User: The target is Alba, a DNA/RNA-binding protein from Nitrososphaerota, or possibly one domain of it.

Target sequence: MILELNLSQKHLQSKETKSSKSPEERDVIFVGTKPIMTYVSATLTQLSTRPTVTIKARGKRITQAVDVSQMIVKRMDSVGYVISDVRISSDSLTSQDGKQRNVSTMEIDISKE

Starting minibinder: SKELRRAFEQTVADYELFVRPYGDIQASLDAAIAAEGPDSPRTKHLRHILNVIAEFIPDLAAKANRLYELILNN

Backbone model:
Amino acid sequence: MILELNLSQKHLQSKETKSSKSPEERDVIFVGTKPIMTYVSATLTQLSTRPTVTIKARGKRITQAVDVSQMIVKRMDSVGYVISDVRISSDSLTSQDGKQRNVSTMEIDISKE
Amino acid sequence: SKELRRAFEQTVADYELFVRPYGDIQASLDAAIAAEGPDSPRTKHLRHILNVIAEFIPDLAAKANRLYELILNN
Repeated sequence: MILELNLSQKHLQSKETKSSKSPEERDVIFVGTKPIMTYVSATLTQLSTRPTVTIKARGKRITQAVDVSQMIVKRMDSVGYVISDVRISSDSLTSQDGKQRNVSTMEIDISKE
Repeated sequence: SKELRRAFEQTVADYELFVRPYGDIQASLDAAIAAEGPDSPRTKHLRHILNVIAEFIPDLAAKANRLYELILNN
């Protein structure tokens, strides 16, 4: 089996429930194409009201998710914030061209220990 | 150059991304102190978050000032 390690810039669609906008989604920061400081600021803001915040990314954006988490934890390690969990997976998504592609996904939890 | 001006504008935008939540969280900290005292777990938590946000602000301001000086001396 040949694994695709470099995914296209094409838009990916999830098969998750489309009608759900639960409060739990406010604890997850999805890393997209915005400047990295947008995600750093959003994560810190959420940590002011939430005990744990999850940074989620797919494909090549995984590097940026790691960068965001490290910028926060390096500045907060003296006050007890840690990477409390890391989850990785491979999701099967249908690209806009109709082909199925596997995409790497990462979730990084930040919390005070 | 256009690259230098773009970097300056982005740095100012980044600075503003931290200044706004700093103000909001400061207000929450003041309320927590009034309700629970200066040493409650919630008060300590909010103070820690504020301290981290406060570390980003001077670094971004200094970077913006350095970029502005480079623009002027160009």

Where is the site?

Advisor: It lies mainly on Alba's helices, around M37 to S48 and M71 to M76, with P35, V79 and Y81 nearby. Two binder helices face it. All structures and binding effects here are computed, not measured. Each mutant is compared with the working design, the best so far. Substituted residues are the binder's, and the residues they touch are Alba's.

User: Binder I25 rests against Alba's S48. Should I to P at position 25 be avoided?

Advisor: Yes, predicted binding drops sharply. No reliable complex emerges, perhaps because proline lacks a backbone NH and distorts the first helix.

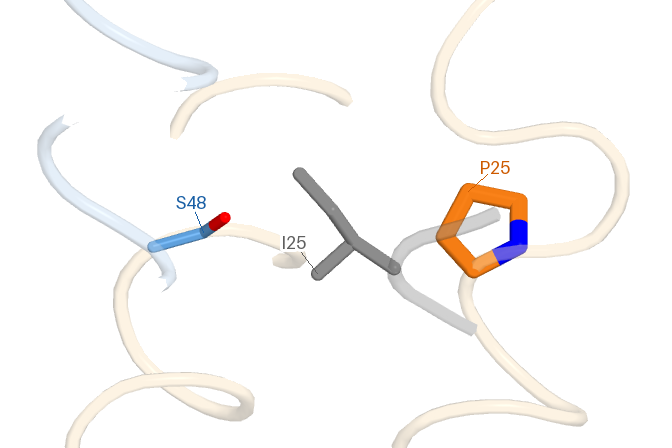
I to P at position 25 near S48, with the old side chain gray, the new one orange and target residues blue. Here and below, any dashes link polar atoms that lie close in one sampled model; the text goes by what most predictions agree on, which may be fewer bonds.

User: L17 touches M37 and T38 and makes a backbone hydrogen bond with S41. Would L to M at position 17 bind better or worse?

Advisor: Worse, by prediction. The hydrogen bond survives, but the M37 and T38 contacts go, and binder V52 and F56 lose R75 and M37 respectively. Flexible methionine may fit less snugly than branched leucine.

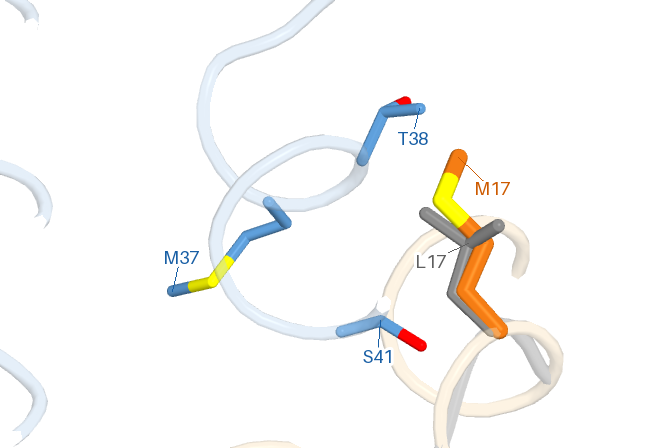
L to M at position 17, with Alba's M37, T38 and S41.

User: Q10 touches P35, L46 touches S48, and H48 meets V79 and hydrogen-bonds to K112. Would I regret ordering Q to V at position 10, L to H at 46 and H to F at 48?

Advisor: Probably; predicted binding is far worse. V10 has no lasting contact, H46 hydrogen-bonds to the S48 backbone, and F48 lies against M76, V79 and Y81 without the K112 bond. The new contacts apparently don't offset the losses.

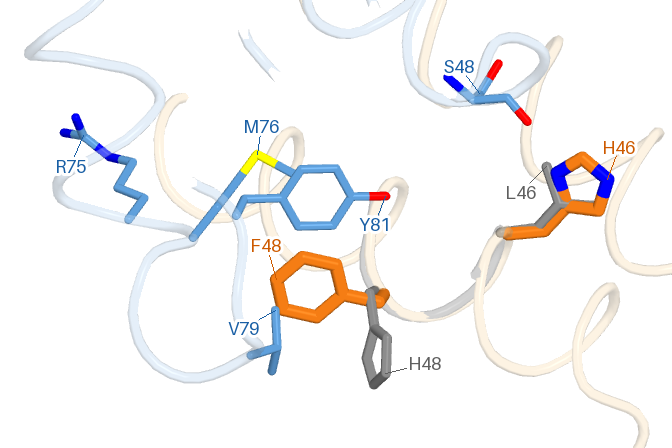
H to F at position 48 and L to H at 46, with Alba's S48, M76, V79 and Y81.

User: D14 touches M37. H45 meets S48 and Y81, hydrogen-bonding to Y81 and the L47 backbone. F56 covers M37, V40, L44 and R75. Should I avoid D to A at position 14, H to Q at 45 and F to D at 56?

Advisor: Yes, expected binding falls steeply, with no dependable placement. Aspartate facing a greasy patch is one suspect, though blame can't be assigned.

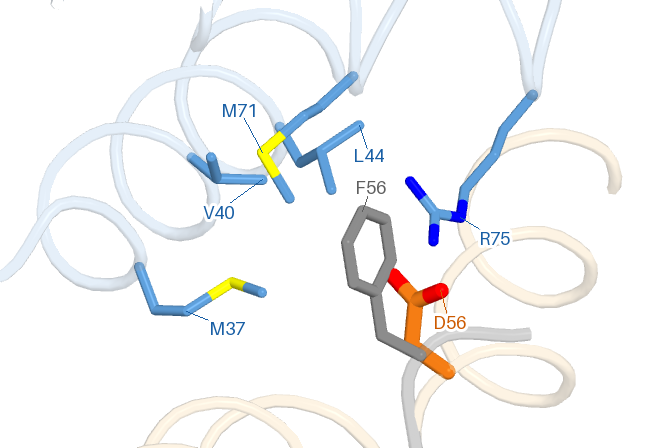
F to D at position 56, with Alba's M37, V40, L44 and R75.

User: F18 lies against M37, V40 and S41, and V52 against L44, R75 and M76. How does F to M at position 18 compare, with V to I at 52 and D to N at 14, beside M37?

Advisor: Far worse in the prediction, which can't settle on a complex. These mild-looking substitutions may together disturb a close fit.

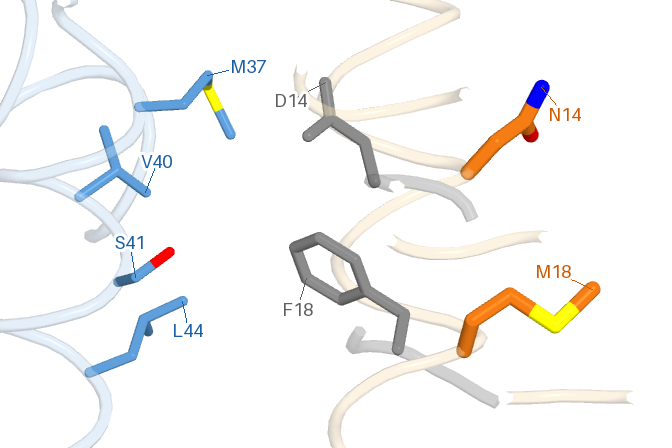
F to M at position 18 and D to N at 14, with Alba's M37, V40 and S41.

User: Would I regret D to L at position 14 alone, where aspartate touches M37?

Advisor: Probably; computed binding is much weaker, and the binder's position becomes uncertain. Leucine seems a natural partner for methionine, so the contacts don't explain this.

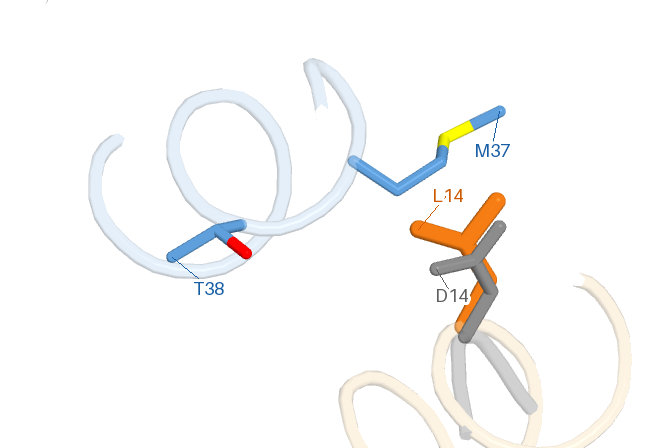
D to L at position 14, with Alba's M37 and T38.

User: Should F to T at position 18, replacing the ring against M37, V40 and S41, be avoided?

Advisor: Yes, predicted binding collapses, leaving no trustworthy arrangement. Threonine is probably too short and polar to cover that patch.

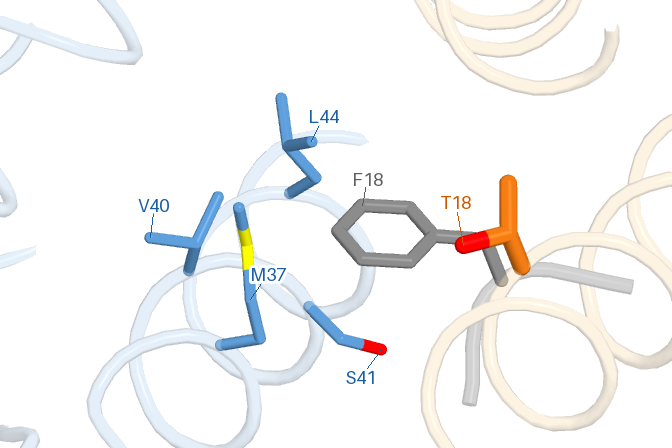
F to T at position 18, with Alba's M37, V40 and S41.

User: Is that substitution better or worse than the working design when joined by L to Y at position 17, by M37, T38 and S41, and V to A at 52, by L44, R75 and M76?

Advisor: Much worse, as modelled, and the docking is unresolved. Threonine alone already does this, so the other substitutions can't be judged.

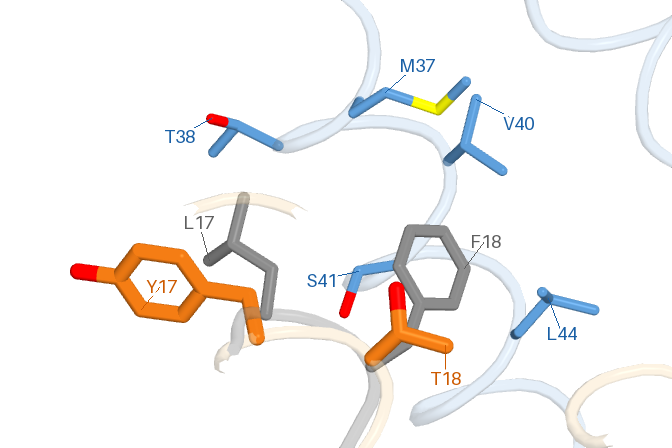
L to Y at position 17 and F to T at 18, with Alba's M37, T38, V40 and S41.

User: I25 touches S48, I49 meets L47, S48 and Y81, and I53 touches L44. Would I regret I to N at position 25, I to V at 49 and I to L at 53?

Advisor: Probably; expected binding is far poorer, without a credible complex. Trimming and reshaping these nonpolar side chains together may leave gaps.

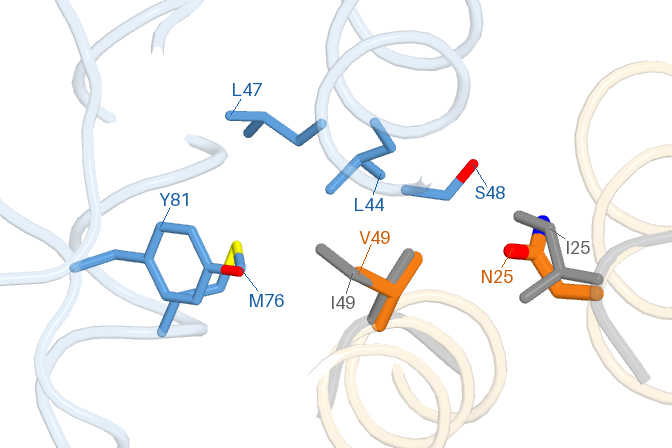
I to V at position 49 and I to N at 25, with Alba's L47, S48 and Y81.

User: Should I avoid F to E at position 56, over M37, V40, L44 and R75?

Advisor: Yes, modelled binding plunges, and no clear placement remains. Glutamate could pair with R75, but probably can't replace the ring's nonpolar coverage in this orientation.

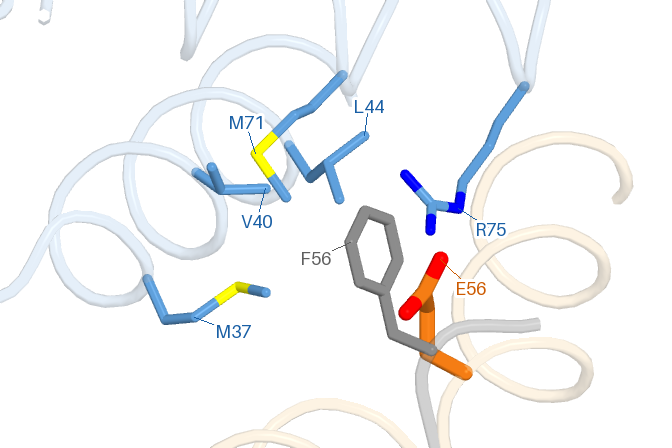
F to E at position 56, with Alba's M37, V40, L44 and R75.

User: Q10 meets P35, F18 meets M37, V40 and S41, and E55 grazes R75. Better or worse with Q to H at position 10, F to Q at 18 and E to N at 55?

Advisor: Predicted to be far worse, with no convincing fit. A polar residue at 18 could explain it, but isn't isolated here.

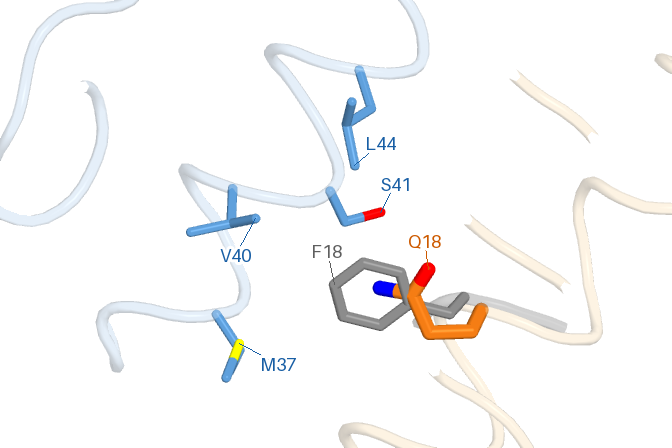
F to Q at position 18, with Alba's M37, V40 and S41.

User: L46 touches S48, while E55 and D59 brush R75. Would I regret L to S at position 46, E to R at 55 and D to F at 59?

Advisor: Probably; computed binding drops heavily, and the complex is indeterminate. Removing acids and adding a positive charge near Alba's R75 may hurt, as may shortening leucine.

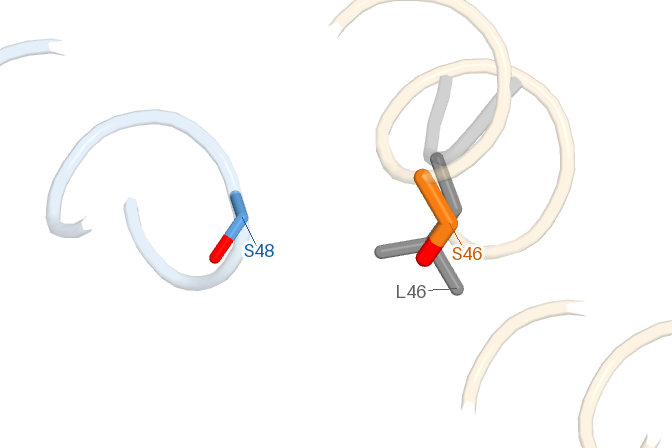
L to S at position 46, with Alba's S48.

User: Should I avoid L to F at position 17, I to R at 25 and F to W at 56? The originals touch M37, T38 and S41; S48; and M37, V40, L44 and R75, respectively.

Advisor: Yes, predicted binding is far weaker, with no secure docking. Every replacement is larger, so crowding is plausible.

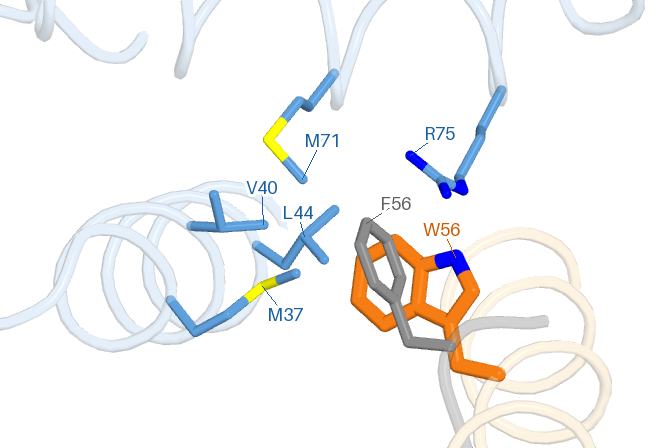
F to W at position 56, with Alba's M37, V40, L44 and R75.

User: How about F to M at position 18, I to K at 25 and F to K at 56, where the rings flank M37 and V40 and isoleucine meets S48? Better or worse?

Advisor: Neither; predicted binding is about the same, and the starting sequence remains the working design. The binder sits differently, and none of the new residues holds a steady contact. That says little about whether they suit the original interface.

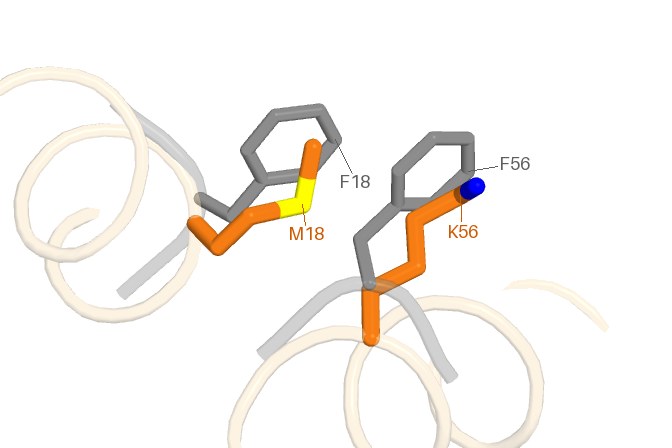
F to K at position 56 and F to M at 18.

User: Would I regret F to Y at position 18, against M37, V40 and S41?

Advisor: Probably; expected binding is much worse, with no reliable complex. Tyrosine adds only a hydroxyl, which may lack room or a hydrogen-bond partner there.

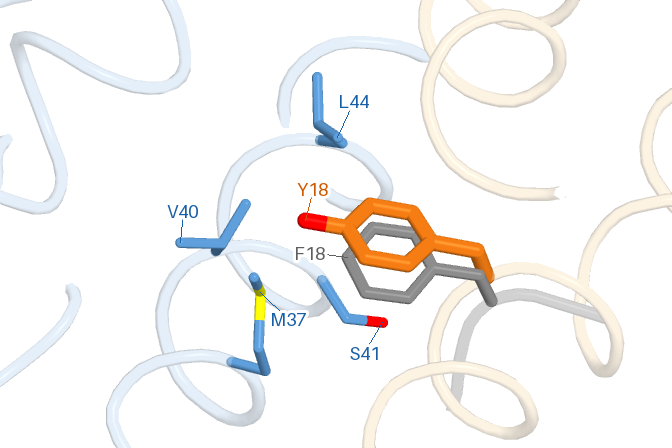
F to Y at position 18, with Alba's M37, V40 and S41.

User: D24 and T43 have no lasting contacts, and H48 meets V79 and hydrogen-bonds to K112. Should I avoid D to R at position 24, T to S at 43 and H to N at 48?

Advisor: No, predicted binding improves, and this becomes the working design. R24 brushes T45, S43 stays clear, and N48 keeps V79 without the K112 bond. The binder shifts: its E55 forms a salt bridge with R75, its V12 meets Alba's L5, and its Y15 hydrogen-bonds to Alba's L3 backbone. The repositioning may explain the gain, but no single substitution can be credited.

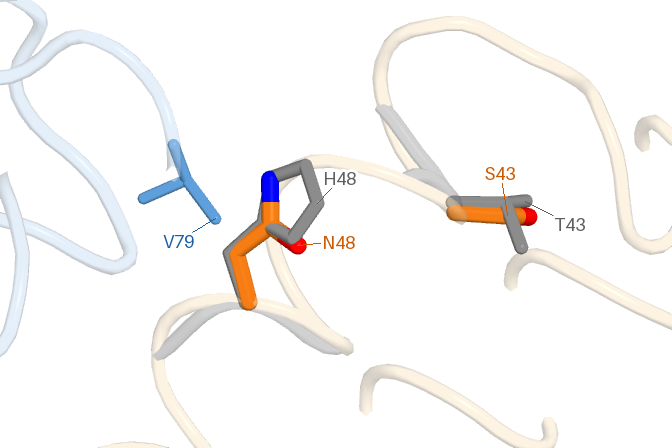
H to N at position 48 and T to S at 43, with Alba's V79.

User: V52 sits against L44, R75 and M76. Is V to T at position 52 better or worse?

Advisor: Neither; modelled binding is about level, so valine stays. Threonine keeps those neighbors, probably because its shape is similar. The binder shifts, and its Y15 and Y22 lose Alba's L3 and I2 respectively.

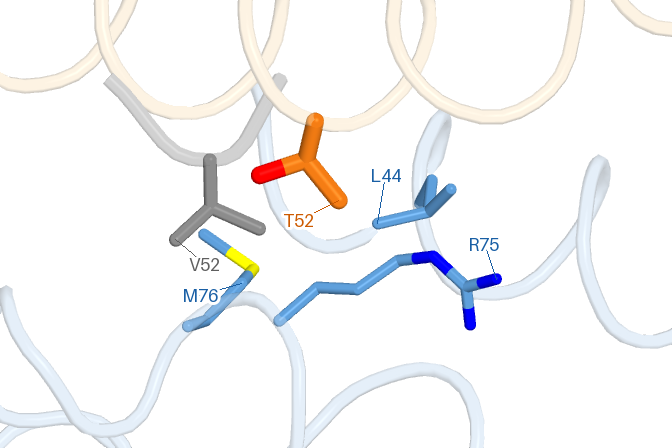
V to T at position 52, with Alba's L44, R75 and M76.

User: P21 only skims S41 and T45. Would I regret P to L at position 21?

Advisor: No, predicted binding improves, making this the working design. L21 nestles against S41 and L44, binder R24 hydrogen-bonds to T45, and F56 reaches M71. L17 now leans on S41, giving up M37, T38 and its backbone hydrogen bond. Leucine likely fills space proline left open, and may steady the helix.

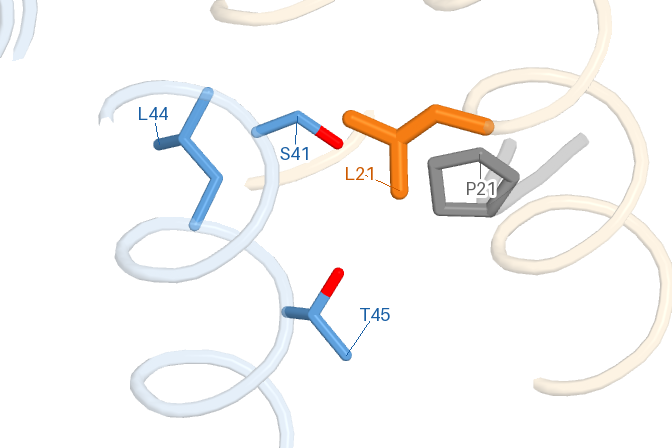
P to L at position 21, with Alba's S41, L44 and T45.

User: Which design is best overall?

Advisor: That one, carrying R24, S43, N48 and L21. Its interface is confidently modelled, and its predicted binding is far better than at the start.

Final sequence: SKELRRAFEQTVADYELFVRLYGRIQASLDAAIAAEGPDSPRSKHLRNILNVIAEFIPDLAAKANRLYELILNN

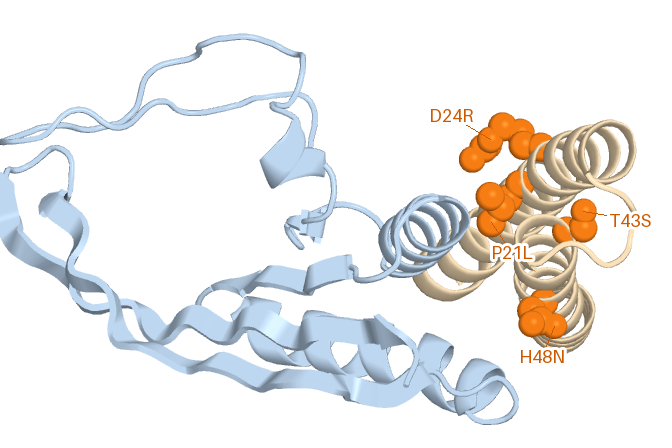
The final complex, with Alba pale blue, the binder pale orange and the substituted side chains as orange spheres.

User: What does this target want from a binder?

Advisor: In this orientation, the predictions favor well-fitted nonpolar side chains over Alba's M37, V40 and L44: phenylalanine at binder positions 18 and 56, with leucine at 17 and 21. Position 52 accepts a small branched residue, valine or threonine, and binder I49 and L46 cover the area around Alba's S48.

Polar contacts border this core: binder R24 with T45, H45 with Y81 and the L47 backbone, and D59 in a salt bridge with R75, though none is tested alone. The predictions favor keeping aspartate at 14 over leucine, and avoiding proline at 25, methionine at 17, threonine or tyrosine at 18, and glutamate at 56.